# Nanobody design against phosphocarrier protein HPr

The target was phosphocarrier protein HPr from Blastopirellula marina.

Target sequence: MGGGRRRTYRRIDSAPRRLNRNLSVGEMTHQHATRRIVIKNQQGLHARPADAFVKLANQFQANVEIERDTLRVSGKSILDLLTLVAEQGVQLTIIADGPDAEAAADALAALVDTFVEEDEQPDTQPD

Starting nanobody, numbered sequentially along the chain: QVQLQESGGGLVQPGGSLRLSCAASGSVGRILFMGWYRQVPGKERELVATISRGGRAIFADSARGRFTISRGNAKNTVYLQMNNLKPEDTAVYYCWSFTLSRGSYDTWGQGTQVTVSS

Modelled complex:
Amino acid sequence: MGGGRRRTYRRIDSAPRRLNRNLSVGEMTHQHATRRIVIKNQQGLHARPADAFVKLANQFQANVEIERDTLRVSGKSILDLLTLVAEQGVQLTIIADGPDAEAAADALAALVDTFVEEDEQPDTQPD
Amino acid sequence: QVQLQESGGGLVQPGGSLRLSCAASGSVGRILFMGWYRQVPGKERELVATISRGGRAIFADSARGRFTISRGNAKNTVYLQMNNLKPEDTAVYYCWSFTLSRGSYDTWGQGTQVTVSS
Repeated sequence: MGGGRRRTYRRIDSAPRRLNRNLSVGEMTHQHATRRIVIKNQQGLHARPADAFVKLANQFQANVEIERDTLRVSGKSILDLLTLVAEQGVQLTIIADGPDAEAAADALAALVDTFVEEDEQPDTQPD
Repeated sequence: QVQLQESGGGLVQPGGSLRLSCAASGSVGRILFMGWYRQVPGKERELVATISRGGRAIFADSARGRFTISRGNAKNTVYLQMNNLKPEDTAVYYCWSFTLSRGSYDTWGQGTQVTVSS
């Protein structure tokens, strides 16, 4: 029985004073979230939307992966995302694990929903 | 080049409320999300709430149920209504925007202190 772990337990990571927060202790706030999405923009997950995805994912502490069929890659690496070759119509799964995983998955799914508008509005200050 | 101006922070007793405001100016047409992060000294910043251009609100678990985020009509202003505040909500709150603009995707405000203390 791992004796010492009791007293220095996760609660101690803690922000002990507040009961309302699920942070209930840092380790206990681990979340797992998945969200299925479909790439709907004509040009697919090309470099520009992939870069936006990576930048948004990096605002979250959670680990983020993206799965297409049997291929699973880091959602925080643009090179990894581009290897998915996710063209229009492709289904992907966002997989997030960490203290803010639900928020990360929700934000990233919402970002993907904007890709249609961004392709239709060439953004563009090409300079 | 988005600029963000926050206001509304301050000192409040536990159980109290505050409303934070953030106004965006500059190249605001490409803003996809606006929202709020907070940072306790010595820790990484964390999401509090954000709202997408389509109106979808996204909350951290610590904020869900207590905080509301909304966007001003016809303005690029976002409001964070914080109710039932607790000492652990004490932090510097930063307005944040995410855009698809050249160079940097995110822009941060200067931060406003929220202190919850009896």

All structures and binding outcomes here were predicted computationally, and none was measured experimentally.

## 1. Phe33Tyr + Tyr105Met

Phe33Tyr + Tyr105Met was a likely setback for binding. In the starting binder, CDR1 Phe33 lay against target Leu56, Ala107 and Ala110, while CDR3 Tyr105 hydrogen-bonded to target Asp51 and rested on Ala52 and Lys55. The candidate could not be placed reliably. Either a hydroxyl on a nonpolar patch or the loss of Tyr105's ring and hydrogen bond could have been responsible.

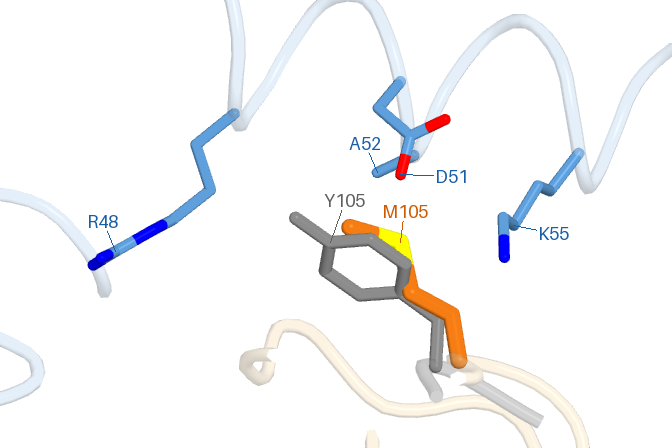
Tyr105Met beside target Arg48, Asp51, Ala52 and Lys55, with the old side chain gray, the new one orange and the target blue. Dashes in these pictures mark polar contacts in a single prediction; the text counts only contacts that most of the models share.

## 2. Phe98Tyr

The predicted call on Phe98Tyr was reduced binding. CDR3 Phe98 had sat against target Ala52, Lys55 and Leu56, and the tyrosine version had no dependable pose. In this setting, the added hydroxyl may have lacked room or a partner. The starting design remained the incumbent.

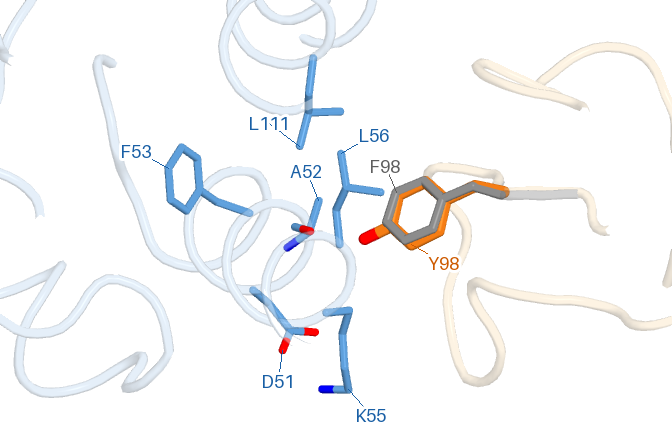
Phe98Tyr, overlaid on the earlier pose, near target Ala52, Lys55, Leu56 and Leu111.

## 3. Arg102His

Arg102His looked like a non-event for predicted binding and was not kept. CDR3 Arg102 had reached the target's C-terminal tail, hydrogen-bonding to the Gln125 backbone and touching Asp127. Histidine only grazed target Arg48 and Asp127, which suggested that the tail contacts were worth little.

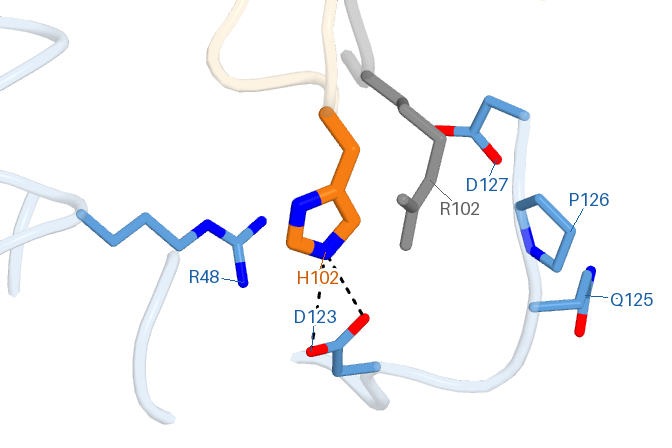
Arg102His near target Arg48, Gln125 and Asp127.

## 4. Arg53Ala + Phe98Glu

In terms of predicted binding, Arg53Ala + Phe98Glu was a step backward from the incumbent. CDR2 Arg53 had formed a salt bridge with target Glu117, and binder Phe98 had covered target Ala52, Lys55 and Leu56. No convincing pose remained. Burying a carboxylate against leucine is usually costly, but the missing salt bridge could also have mattered.

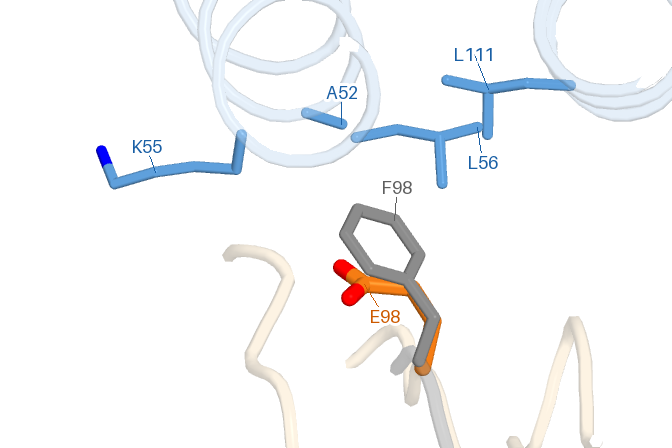
Phe98Glu, overlaid on the earlier pose, near target Ala52, Lys55 and Leu56.

## 5. Arg30Gly + Arg102Glu

Modelled binding held with Arg30Gly + Arg102Glu, and the incumbent stayed. CDR1 Arg30 had made a salt bridge to target Glu118 and a hydrogen bond to Gln121, whereas glycine made no lasting contact. Binder Glu102 gave up the tail and merely brushed target Arg48. Both arginines appeared dispensable, as exposed polar contacts often are.

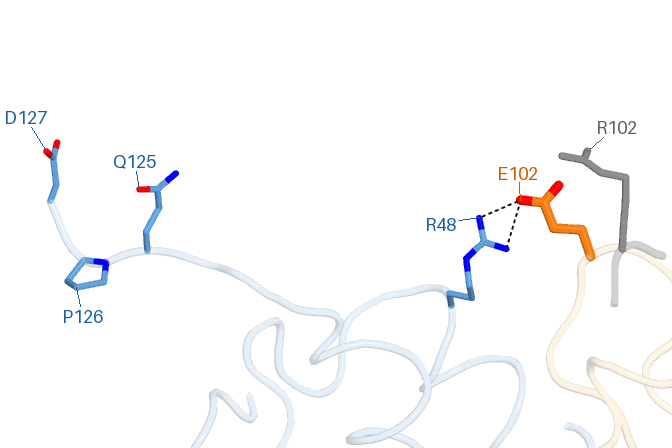
Arg102Glu near target Arg48, Gln125 and Asp127.

## 6. Phe59Trp + Leu100Val

Predicted binding after Phe59Trp + Leu100Val remained comparable, and neither change was adopted. CDR2 Phe59 had only skimmed target Ala103. CDR3 Leu100 had touched target Ala52 and Glu118, with a backbone hydrogen bond to Arg48. The candidate's pose was uncertain, so contacts could not explain the tie.

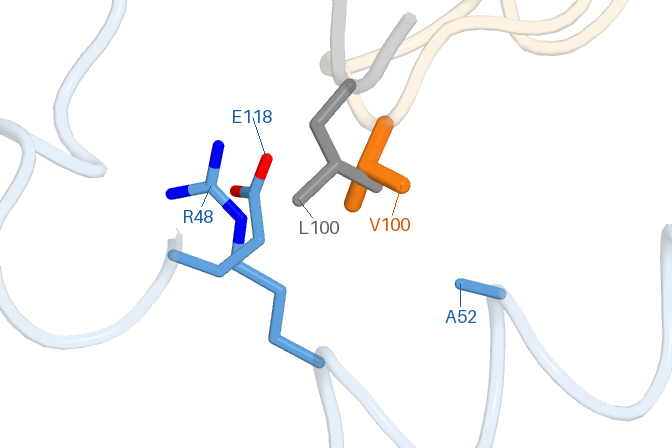
Leu100Val near target Arg48, Ala52 and Glu118.

## 7. Ile58His

Ile58His was a likely improvement, and a large one, and it became the incumbent. CDR2 Ile58 had lain on target Ala103, Asp106 and Ala107 along one helix, and histidine kept the first two. Elsewhere, binder Tyr37 gained a hydrogen bond to the target Gln59 backbone, while binder Leu47 and Asp61 met target Asp100 and Gln31, respectively. A polar ring plausibly suited the neighboring aspartate better and let the framework settle against the target.

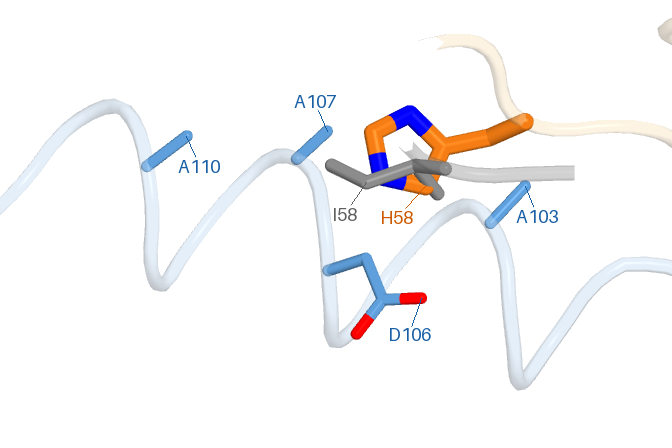
Ile58His beside target Ala103, Asp106 and Ala107.

## 8. Leu32Thr

The prediction for Leu32Thr was sharply reduced binding. CDR1 Leu32 had touched target Leu111 and Thr114 only lightly, yet the shorter, more polar threonine left no trustworthy pose. Such slight contacts did not explain so large a loss, although leucine may have helped shape the loop.

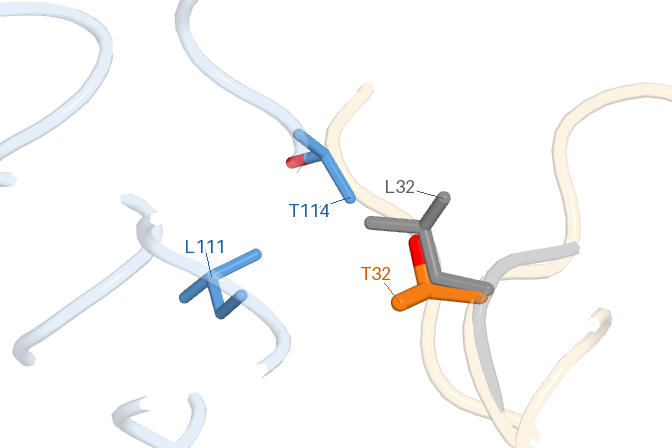
Leu32Thr, overlaid on the earlier pose, near target Leu111 and Thr114.

## 9. Leu32Phe

Leu32Phe came out as a heavy loss for predicted binding. Where the binder's leucine had grazed target Leu111 and Thr114, phenylalanine pressed on both and on Ala110, and the pose shifted. The larger ring may have made those contacts at the expense of the fit elsewhere.

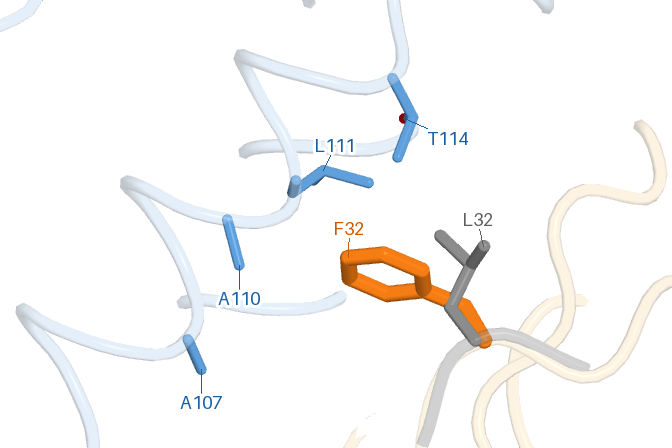
Leu32Phe near target Ala110, Leu111 and Thr114, with the old binder overlaid on the new pose.

## 10. Tyr105Asn + Asp106Gly

For computed binding, Tyr105Asn + Asp106Gly was a step down from the incumbent. In CDR3, Asn105 kept contact with target Lys55 but lost the tyrosine's packing on Ala52 and hydrogen bond to Asp51. Gly106 gave up the aspartate's hydrogen bond to target Gln59, and binder Asp61 left target Gln31. Both changes thinned the loop's hold on this helix, so their effects could not be separated.

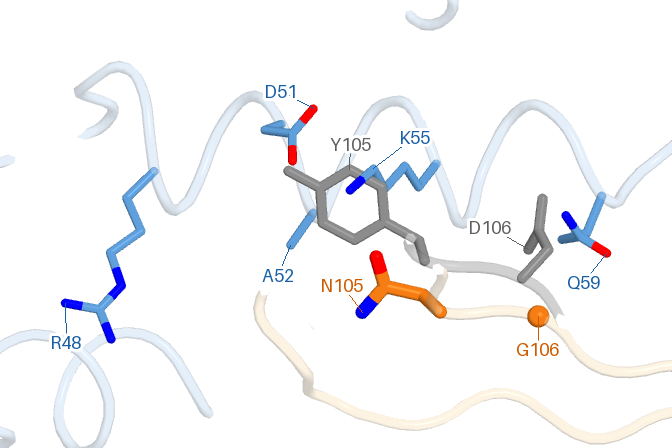
Tyr105Asn + Asp106Gly near target Asp51, Ala52, Lys55 and Gln59.

## 11. Gly54Leu + Asp106Asn

Predicted binding improved with Gly54Leu + Asp106Asn, and both joined the incumbent. CDR2 position 54 had no persistent target contact before or after. Binder Asn106 still lay on target Gln59 but hydrogen-bonded to the Lys55 backbone instead, while binder Tyr105 stopped packing against target Asp51. Unlike aspartate, asparagine can donate a hydrogen bond to a backbone carbonyl. That offered a plausible reason, though an indirect effect of Leu54 was not excluded.

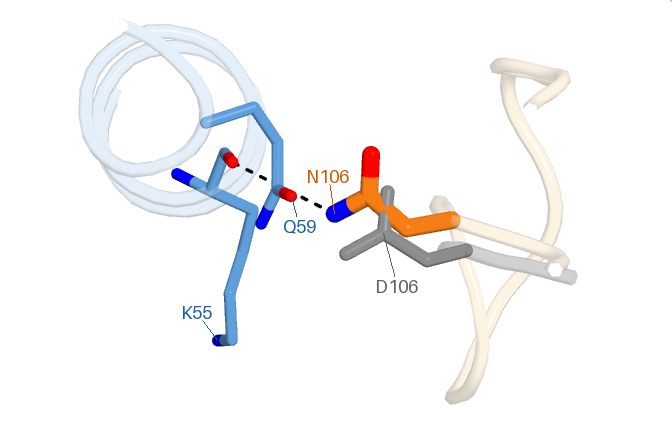
Asp106Asn beside target Lys55 and Gln59.

## 12. Leu32Ala

Modelled binding of the target deteriorated after Leu32Ala. The incumbent's Leu32 rested on target Thr114, which alanine did not reach. Binder Phe98 gained contact with target Ala52, but binder His58 lost target Glu102, and binder Asn106 lost its bond to the target Lys55 backbone. With smaller, more polar and bulkier replacements all faring worse, leucine's particular shape seemed to help seat the binder.

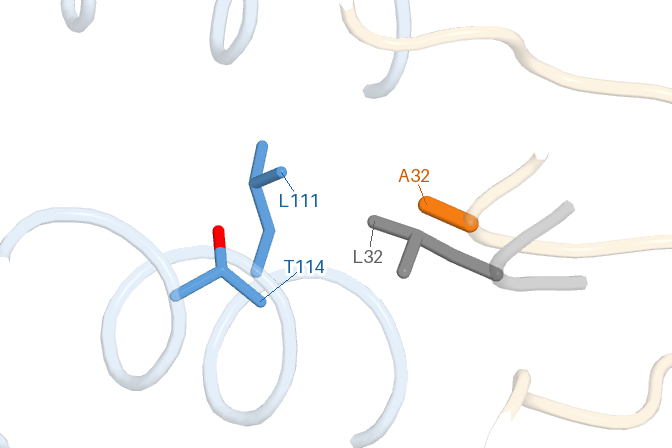
Leu32Ala near target Leu111 and Thr114.

## 13. Arg56Asn + Tyr105Gln

Arg56Asn + Tyr105Gln was a likely setback for binding. CDR2 Arg56 had formed a salt bridge with target Asp106, and the shorter, neutral asparagine found no stable partner. Binder Gln105 retained target Ala52 but lost the tyrosine's hydrogen bond to Asp51 and contact with Lys55. Either loss could have accounted for the result.

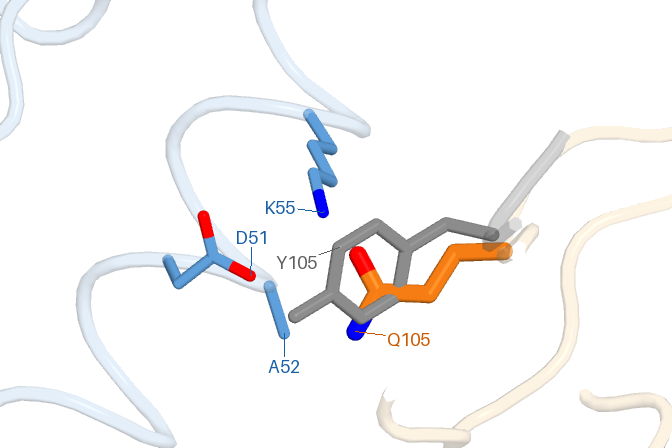
Tyr105Gln near target Asp51, Ala52 and Lys55, with the old binder overlaid on the new pose.

## 14. Phe98Tyr + Ser104Ala

The predicted call on Phe98Tyr + Ser104Ala was enhanced binding, and the pair entered the incumbent. Binder Tyr98 kept phenylalanine's contacts with target Lys55 and Leu56, added Leu111, and hydrogen-bonded to the Ala52 backbone. CDR3 Ser104 had made no consistent contact, whereas Ala104 nestled against target Ala52 and bonded through its backbone to Lys55. Binder Asp61 and Leu100 lost target Gln31 and Leu111, respectively, and binder Tyr105 lost its bond to target Asp51.

Phe98Tyr alone had hurt the starting design's prediction. Ala104, the intervening changes or both may have positioned the hydroxyl to find a partner.

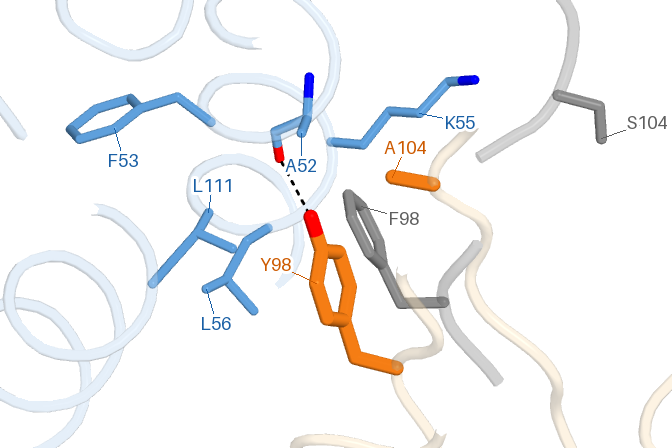
Phe98Tyr + Ser104Ala beside target Ala52, Lys55, Leu56 and Leu111.

## 15. Phe33Ile + Asn106Phe

Phe33Ile + Asn106Phe amounted to a large loss for predicted binding and was dropped. Binder Ile33 kept target Leu56 and Ala107 but not Ala110. Binder Phe106 spread over target Lys55, Leu56 and Gln59 without asparagine's backbone hydrogen bond. Binder Trp108 gained target Gln59, while binder Trp96 and Tyr98 lost target Leu56 and Lys55, respectively. The new ring may have crowded its neighbors, or isoleucine may have underfilled its patch.

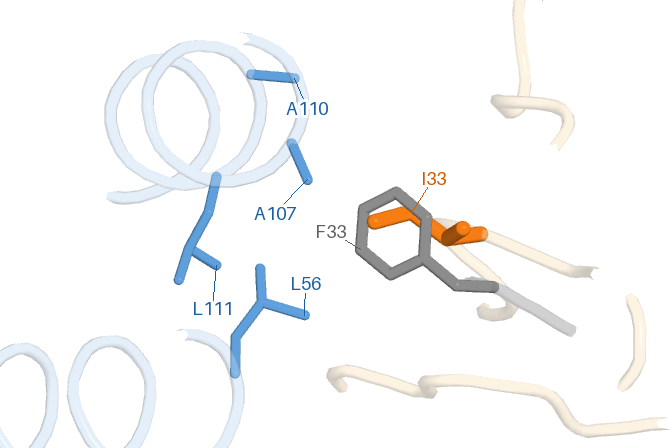
Phe33Ile beside target Leu56, Ala107 and Ala110.

## The final design and what the target favored

Candidate 14 was the best overall, carrying Gly54Leu + Ile58His + Phe98Tyr + Ser104Ala + Asp106Asn. It had a confidently modelled interface and was predicted to bind far better than the start.

Final sequence: QVQLQESGGGLVQPGGSLRLSCAASGSVGRILFMGWYRQVPGKERELVATISRLGRAHFADSARGRFTISRGNAKNTVYLQMNNLKPEDTAVYYCWSYTLSRGAYNTWGQGTQVTVSS

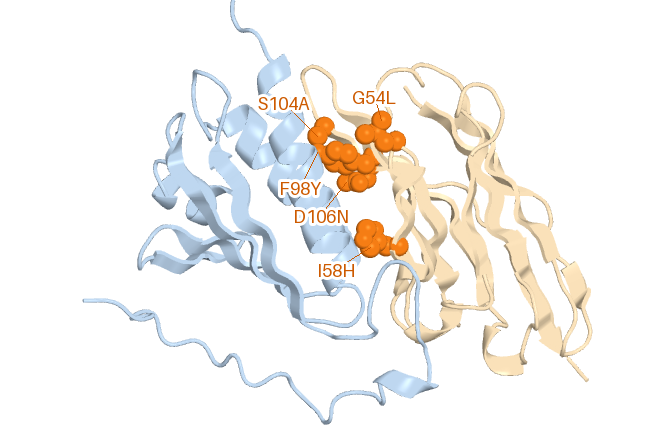
The final complex, with the target pale blue, the binder pale orange and the changed side chains as orange spheres.

The predictions favored aromatic cover over the target's nonpolar helical surface. Binder Phe33 lay on target Leu56, Ala107 and Ala110, with binder Trp96 and Tyr98 also closing on Leu56. Around that core, they favored polar groups with definite partners. Binder His58, the only change shown to help on its own, ended up hydrogen-bonded to target Asp106, which also formed a salt bridge with binder Arg56. Binder Tyr37, Tyr98 and Asn106 bonded to the backbones of target Gln59, Ala52 and Lys55, respectively, and the small binder Ala104 fitted against target Ala52. Tyrosine at 98 was favored only alongside other changes.

The predictions argued against replacing binder Leu32 and, less directly, against acid at 98 or glycine or phenylalanine at 106. Every candidate that replaced binder Phe33, Arg56 or Tyr105 also fared worse, though always with a second change. Binder Arg30 and Arg102 could be exchanged with little predicted effect, so reaching for the target's acidic tail appeared to matter much less than fitting its helices.